Reading the interface between a nanobody and a sporulation protein

The target is a sporulation protein from Evtepia gabavorous, or possibly one domain of it. The site is a mostly helical surface that combines nonpolar side chains with charged and polar groups.

Target sequence: MKLILQSTLRSLGITEKYAGFSLAVTAISLCFERPSRLRSVTKEVYWETAELHGCNRSDVERNIRTVIHHAWKVNRPGLQALSEYPLLAPPSVSDFLQIMVSHLKKAMLPIQGTNAG

Starting binder, a 124-residue nanobody: QVQLVESGGGLVQPGGSLRLSCAASGFTVELLNVAWFRQAPGKEREGVSWLSADTDSTTYVDSVKDRFTISRHNANNTVYLQMNMLKPEDTAIYYCAAAGIYRTDLNEETARYWGQGTQVTVSS

Computed backbone of the complex, before any changes:
């Protein structure tokens, strides 16, 4: 999961030089483990991400939003390719988290703990 | 909420070996920077070994270099400290500590999670 997630972010132009890279990796991982977190992203995602990293909750949303807007500017077609629906504007942080979780589910579906079972 | 539980401490003779375990729950250890700290009687707690989640690089203080090895085992969500060629000076309470990947300089001030510690005693 980590390797696919980081590789996907890098392909969008979201690299380790952005504070939002590691914050996004954590936030997406939290939502992948329990998708119901997406019903309350501030409490279930941003606060928990901030606790894990020892930073302010507002820093989490802001830094992830920044890398989303960067990806939109430098690789809009790549970001669109991950989405199951047309993107008319840079997605919100919540929508981006949903897009990434859905992508990871598709990419990892054959590996969900059974290999030929 | 992330929890860390150390185990594997005990009494060992000089020159012996121990393997400490730091079992994590509540989040994947794959995405955590983890470090081992120790506190000897009458001394301040000091860092011993560090494992970076981002690069998988390891670092050690000079006094344990080539004797201690930190490693990660993702399947059981655990980090290990293999301690070989133990000396009386290694006697201490050993603590594992962790923080998210964003914190690459894991120290007393930046660690977000601490275990309760496990005693290691090296005595003849």
């Amino acid at each position: 999961m980590k390797l696919i997630l980081q590789s996907t972010l890098r392909s969008l132009g979201i690299t380790e030089k952005y504070a939002g890279f590691s914050l996004a990796v954590t936030a997406i991982s939290l939502c992948f483990e329990r998708p119901s977190r997406l019903r309350s992203v501030t409490k279930e995602v941003y606060w928990e991400t901030a606790e894990l990293h020892g930073c302010n909750r507002s820093d989490v949303e802001r830094n992830i939003r920044t890398v989303i807007h960067h990806a939109w500017k430098v690789n809009r077609p790549g970001l669109q390719a991950l989405s199951e629906y047309p993107l008319l504007a840079p997605p919100s942080v919540s929508d981006f988290l949903q897009i990434m979780v859905s992508h990871l589910k598709k990419a990892m579906l054959p590996i969900q703990g059974t290999n030929a079972g | 909420q992330v929890q860390l539980v150390e185990s594997g401490g005990g009494l060992v003779q000089p020159g012996g070996s121990l393997r400490l375990s730091c079992a994590a729950s509540g989040f994947t250890v794959e995405l955590l920077n983890v470090a081992w700290f120790r506190q000897a009687p009458g001394k301040e707690r000091e860092g011993v070994s560090w494992l970076s989640a981002d690069t998988d690089s390891t670092t050690y203080v000079d006094s344990v270099k080539d004797r201690f090895t930190i490693s990660r085992h993702n399947a059981n969500n655990t980090v290990y400290l293999q301690m070989n060629m133990l000396k009386p000076e290694d006697t201490a309470i050993y603590y594992c500590a962790a923080a998210g990947i964003y914190r690459t300089d894991l120290n007393e001030e930046t660690a977000r999670y601490w275990g309760q510690g496990t005693q290691v005693t090296v005595s003849s």

Numbering runs sequentially along each chain, without an antibody scheme. Every substitution is in the binder, and each round is compared with the working design, the best one so far. All structures and binding effects are computed estimates that no experiment has tested.

1. Binder Arg112, in the CDR3 loop, forms a salt bridge and a hydrogen bond with target Glu51 and rests against target Gly54. Which is predicted to bind more tightly, the R112F variant or the working design? Result: The working design. The variant has no reliable modelled pose. Phenylalanine offers neither a positive charge nor a side-chain hydrogen-bond donor, which probably explains the loss.

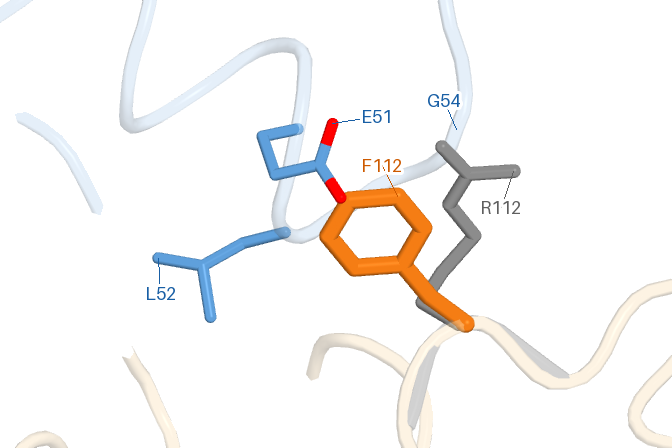
R112F laid onto the earlier pose near target Glu51, Leu52 and Gly54, with the old side chain gray, the new one orange and target residues blue. Here and below, any dashes link polar atoms that lie close in one sampled model; the description keeps to bonds found in a majority of the models.

2. In CDR1, Phe27 lies against target Thr26, Leu30 and Leu52, and Glu30 against target Lys2, to which Ala53 of CDR2 makes a backbone hydrogen bond. Are F27L, E30D and A53Y together predicted to be harmful or helpful? Result: Harmful. The model cannot place the variant with confidence. Leucine may cover the nonpolar patch less fully and tyrosine may crowd the lysine, but their effects cannot be separated.

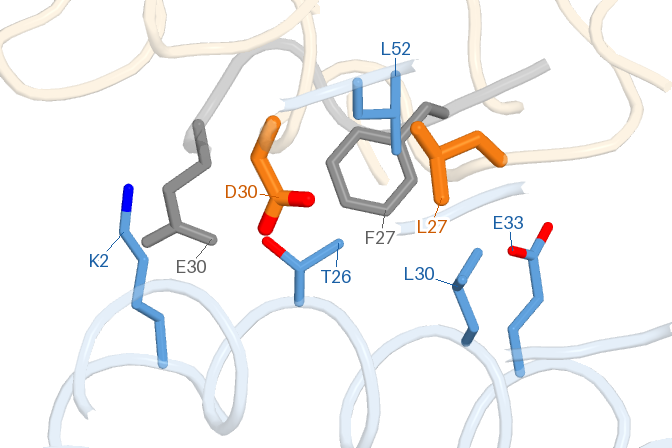
F27L and E30D with target Lys2, Thr26, Leu30 and Leu52.

3. Binder Glu30 and Leu31 both touch target Lys2, Leu31 also meets target Val25, and Arg112 holds target Glu51. Does combining E30Y, L31G and R112K raise predicted binding? Result: It doesn't; it lowers it. No dependable pose emerges. Glycine removes a nonpolar side chain, and lysine keeps arginine's charge with less reach, so either could contribute.

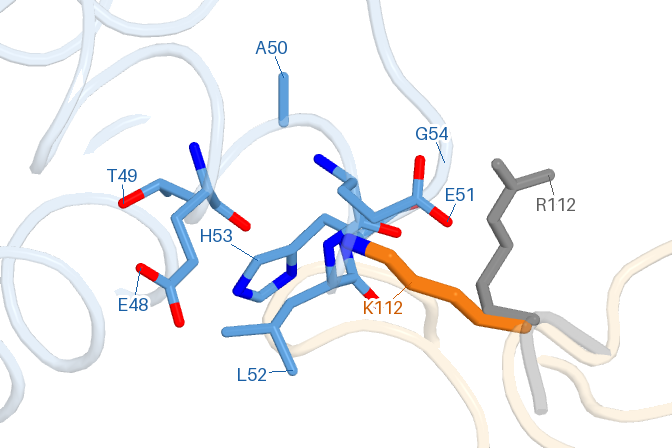
R112K laid onto the earlier pose beside target residues Glu48 through Gly54.

4. In CDR3, Gly100 makes a backbone hydrogen bond with target Leu52, Tyr102 lies on target Ala19 and His53, and Arg112 pairs with target Glu51. What is the modelled outcome of G100T, Y102D and R112L? Result: Impaired binding, with an uncertain pose. Losing an aromatic ring and a salt bridge is a plausible cause, and it leaves the threonine's own effect unknown.

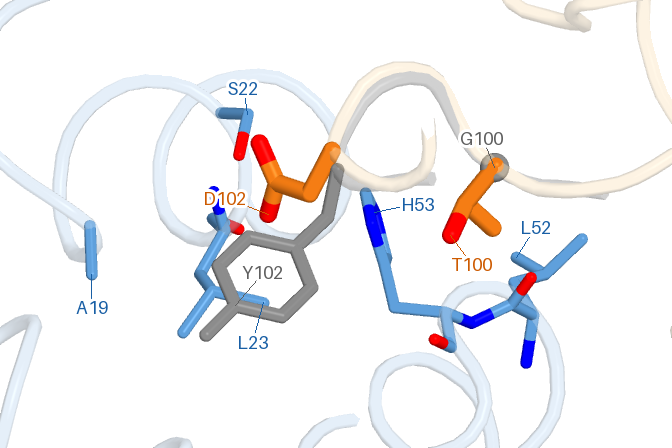
Y102D and G100T laid onto the earlier pose near target Ala19, Ser22, Leu52 and His53.

5. Binder Asp54, in CDR2, sits near the like-charged target Glu16. Does the model favor the D54G variant or the working design? Result: The working design. The variant finds no convincing placement. Removing a repulsion ought to help, so the contacts do not explain this; glycine may loosen the loop.

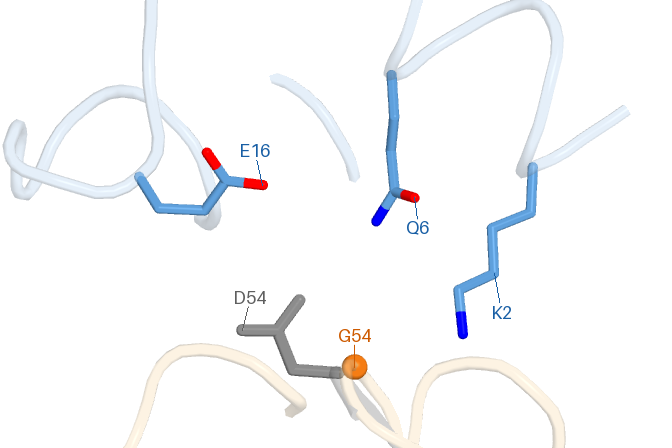
D54G laid onto the earlier pose near target Lys2, Gln6 and Glu16.

6. Binder Tyr102 rests on target Ala19 and His53 and bonds to the latter through its own backbone. Is Y102F expected to harm or help the complex? Result: Harm it. The pose becomes unreliable although only a hydroxyl is removed. That group seems to matter, but the starting contacts do not show why.

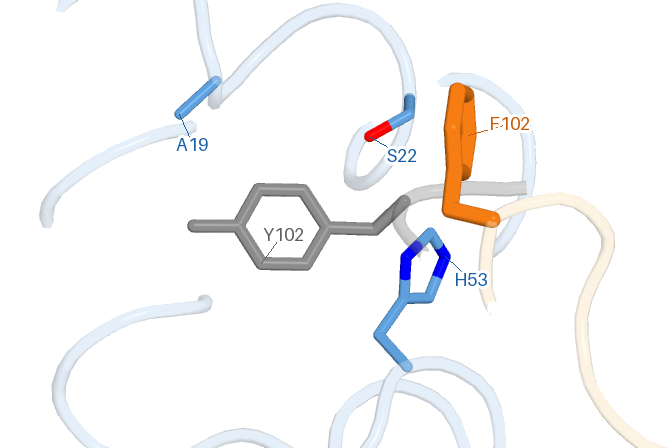
Y102F with target Ala19, Ser22 and His53.

7. Binder Leu31 touches target Lys2 and Val25, Asp54 is near target Glu16, and Arg103 of CDR3 hydrogen-bonds to the backbone of target His53 and Gly54. Do L31S, D54F and R103Y raise computed binding? Result: They don't; they lower it. The variant cannot be positioned reliably. Lost nonpolar contact and lost hydrogen bonds are both possible reasons.

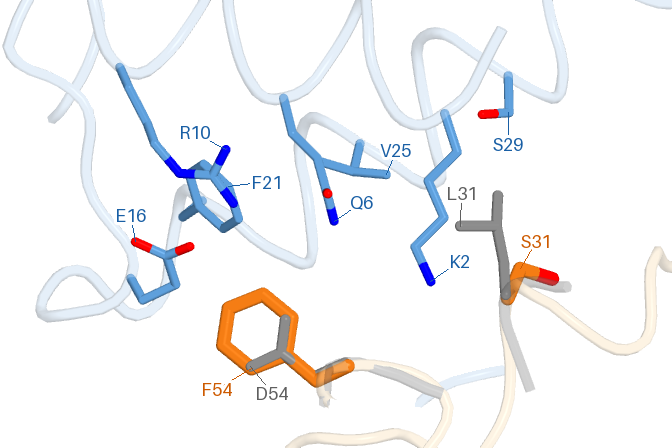
D54F and L31S laid onto the earlier pose near target Lys2, Glu16 and Val25.

8. Binder Ala53 and Gly100 use their backbones to bond with target Lys2 and Leu52 respectively, while Arg103 bonds to target His53 and Gly54. How does predicted binding respond to A53G, G100T and R103K? Result: It improves greatly, and this variant becomes the working design. Binder Gly53 keeps the backbone bond, Thr100 trades its bond for packing against target Leu52, and Lys103 only grazes target His53.

Elsewhere, binder Gly26 and Tyr113 gain hydrogen bonds to target Arg37 and Glu48 respectively, and Thr28 meets target Met1, while Arg112 leaves target Gly54. The nanobody may be seating better overall, though no single substitution can take the credit.

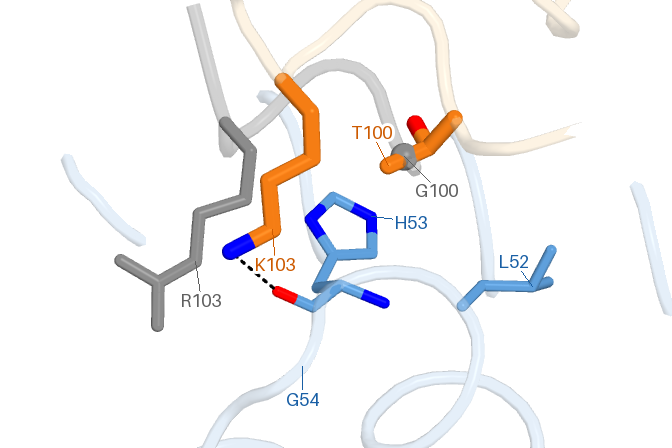
G100T and R103K with target Leu52, His53 and Gly54.

9. Binder Thr28 touches target Met1, Gly53 bonds to target Lys2, and Tyr102 now lies on target Ser22 and His53. Which is expected to hold the target more tightly, the variant with T28N, G53W and Y102S or the working design? Result: The working design. The pose shifts, and Trp53 spreads over target Lys2, Gln6, Phe21, Ser22 and Val25, while binder Asp56 gains a salt bridge to target Lys2. However, Asn28 and Ser102 have no lasting contacts, and the bonds to target Arg37 and Glu48 disappear. The new contacts apparently fail to repay those losses.

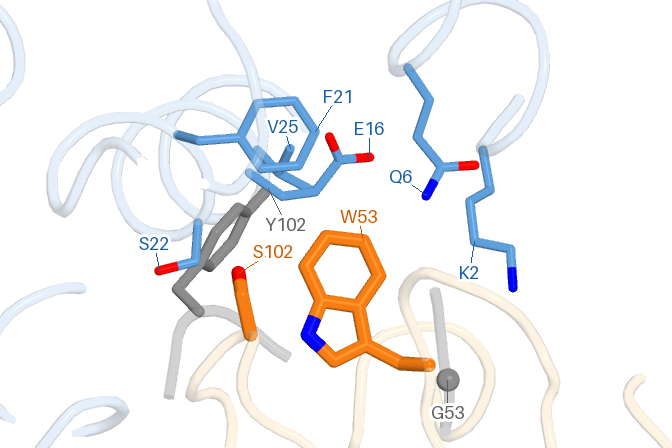
G53W and Y102S, with the old binder laid onto the new pose, near target Lys2, Gln6, Phe21, Ser22 and Val25.

10. Binder Thr100 sits against target Leu52. Is T100I harmful or helpful in the model? Result: Helpful, and it is carried forward. Ile100 contacts both Leu52 and His53 of the target, although binder Tyr113 loses its bond to target Glu48. Isoleucine keeps threonine's branching near the backbone and adds hydrocarbon surface, which probably suits the neighboring leucine.

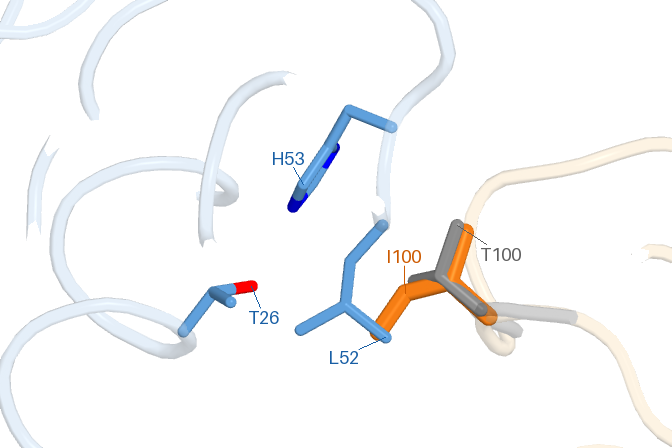
T100I with target Thr26, Leu52 and His53.

11. Binder Glu30 touches target Lys2, Leu31 touches target Lys2 and Val25, and Lys103 brushes target His53. Do E30L, L31F and K103I strengthen predicted binding? Result: They don't; they weaken it. Binder Leu30 makes a backbone bond to target Lys2, Phe31 additionally reaches target Met1 and Ser29, and Ile103 makes only faint contact. Binder Arg112 loses its hydrogen bond to the backbone of target Glu51. That loss, or removing an acid beside the lysine, may outweigh the broader packing.

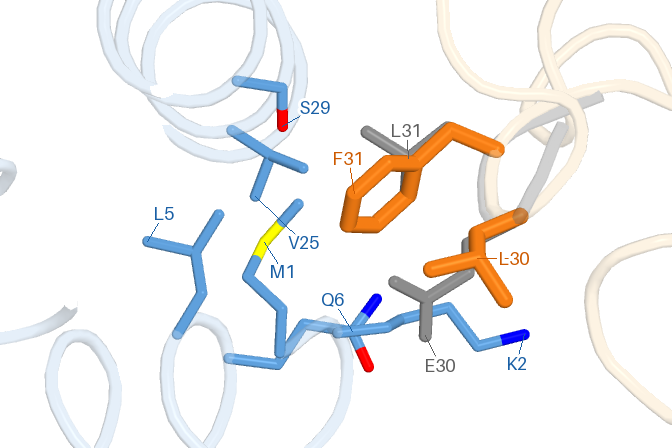
L31F and E30L with target Met1, Lys2, Val25 and Ser29.

12. Binder Glu30 lies against target Lys2, Ile100 against target Leu52 and His53, and Tyr102 against target Ser22 and His53. What is the computed outcome of E30D, I100V and Y102K? Result: Greatly impaired binding. Asp30 gains a salt bridge to target Lys2, Val100 keeps isoleucine's partners, and Lys102 bonds to the backbone of target His53. Yet the pose shifts, bringing binder Asp54 near target Glu16 and binder Arg72 near target Lys2. These like-charge pairs and the missing ring may account for the drop.

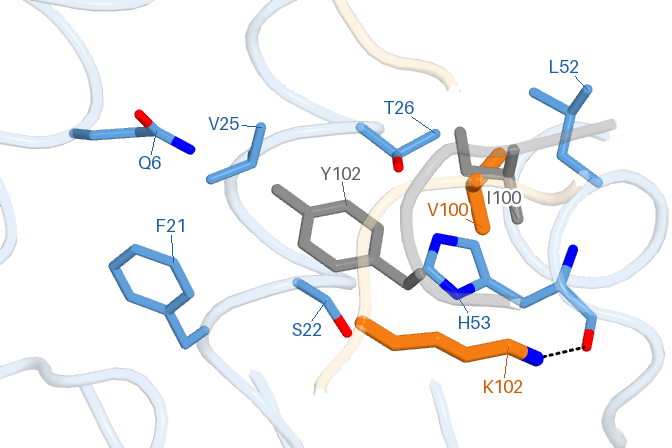
Y102K and I100V with target Ser22, Val25, Leu52 and His53.

13. Binder Glu30 and Leu31 meet target Lys2, Leu31 also meets target Val25, and Tyr113 of CDR3 rests on target Leu52. Which has the tighter predicted binding, the variant with E30F, L31P and Y113F or the working design? Result: The working design, by a wide margin. The variant has no trustworthy pose. Proline could distort CDR1, though the other substitutions may share responsibility.

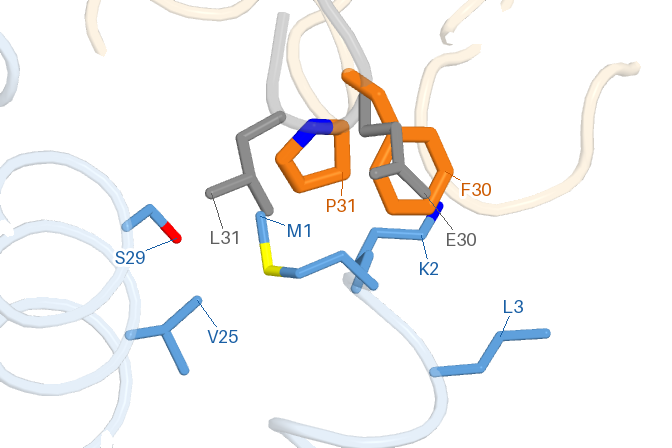
L31P and E30F laid onto the earlier pose near target Met1, Lys2, Val25 and Ser29.

14. Binder Gly26, in CDR1, makes a backbone bond to target Arg37, while Ile100 and Tyr102 together cover target Ser22, Leu52 and His53. Are G26N, I100L and Y102V predicted to harm or help? Result: They do considerable harm, leaving the placement unresolved. Valine lacks tyrosine's ring and hydroxyl, leucine branches differently from isoleucine, and asparagine may disturb a turn that suits glycine.

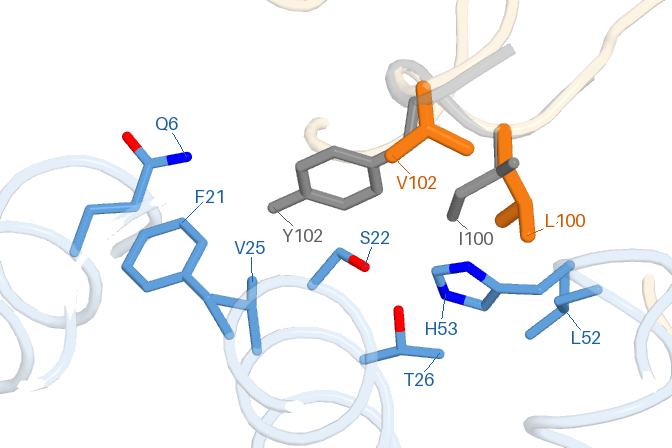
Y102V and I100L laid onto the earlier pose near target Ser22, Val25, Leu52 and His53.

15. Binder Glu30 contacts target Lys2, Ile100 contacts target Leu52 and His53, and Arg112 pairs with target Glu51. Do E30S, I100L and R112Q raise modelled binding? Result: They don't; they lower it sharply, and no firm pose is found. Glutamine cannot form the salt bridge, a plausible cost. Leucine at binder position 100 is again in a losing variant, but is not tested alone.

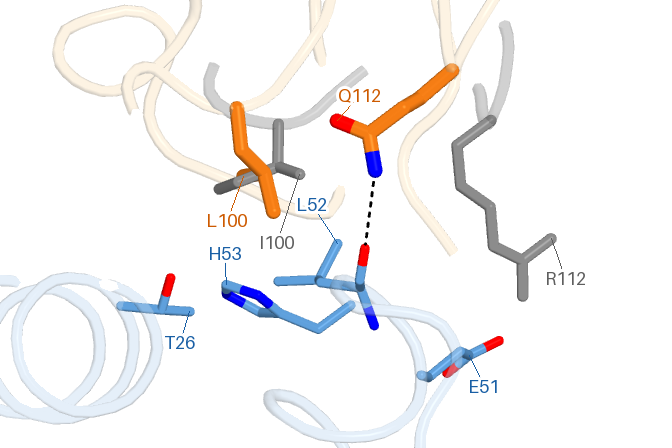
I100L and R112Q with target Thr26, Glu51, Leu52 and His53.

16. Binder Glu30 touches target Lys2, Asn33 of CDR1 has no persistent target contact, and Ile100 lies on target Leu52 and His53. What outcome is predicted for E30D, N33S and I100G? Result: Severely impaired binding, without a credible pose. Glycine removes the side chain that helped in round 10, which is probably part of the cause.

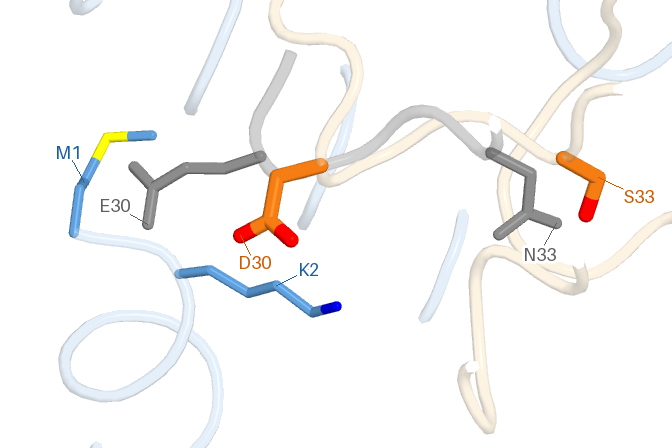
E30D and N33S with target Met1 and Lys2.

17. Binder Ser52, in CDR2, has no regular target contact, Lys103 skims target His53, and Tyr113 rests on target Leu52. Which is predicted to bind more tightly, the variant with S52N, K103R and Y113K or the working design? Result: The variant, which becomes the working design. Lys113 stays against target Leu52 and adds a salt bridge to target Glu48. Arg103 regains a bond to the backbone of target His53, while Asn52 stays clear of the target.

Binder Val2 now touches target Glu48, and Tyr102 gives up its packing on target His53 while gaining a hydrogen bond to target Gln6. The added polar contacts probably help, but the substitutions' shares are unknown.

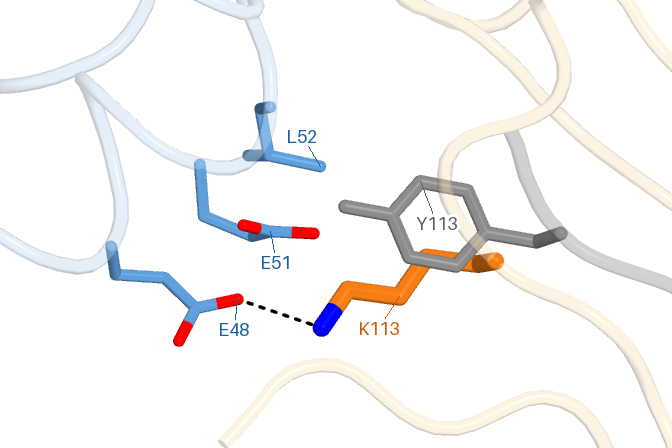
Y113K with target Glu48, Glu51 and Leu52.

The best design overall comes from round 17 and differs from the start by S52N, A53G, G100I and Y113K. Its modelled interface is confident, and its predicted binding is far better than that of the starting nanobody.

Final sequence: QVQLVESGGGLVQPGGSLRLSCAASGFTVELLNVAWFRQAPGKEREGVSWLNGDTDSTTYVDSVKDRFTISRHNANNTVYLQMNMLKPEDTAIYYCAAAIIYRTDLNEETARKWGQGTQVTVSS

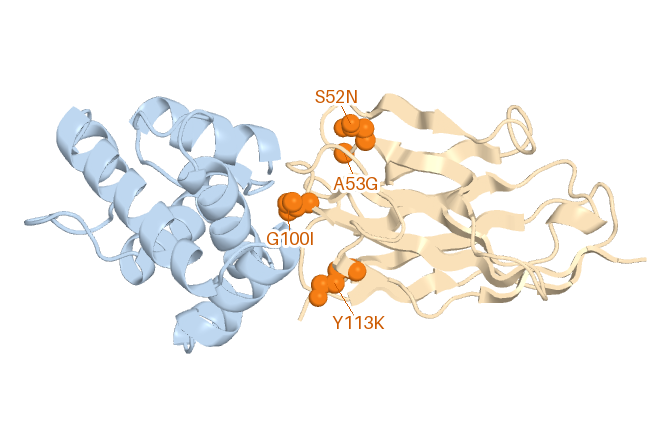
The whole final complex, with the target pale blue, the binder pale orange and side chains that differ from the start as orange spheres.

What does this target want from a binder? The predictions favor nonpolar cover around target Leu52, supplied by binder Phe27 and Ile100, with isoleucine's advantage over threonine shown directly. Along the nearby polar edge they favor long, positive side chains: binder Lys113 for target Glu48, Arg112 for target Glu51 and Arg103 for the backbone of target His53. They also favor tyrosine at binder position 102, where it lies on target Ser22 and Val25 and bonds to target Gln6.

Around target Lys2, the favored design has binder Glu30, Leu31 and a small Gly53, while binder Thr28 meets target Met1 and Gly26 bonds to target Arg37. These preferences are less certain because none was tested alone. The predictions argue against replacing binder Tyr102 or Arg112, against glycine in place of binder Asp54, and against gaining local contacts at the price of the wider pose.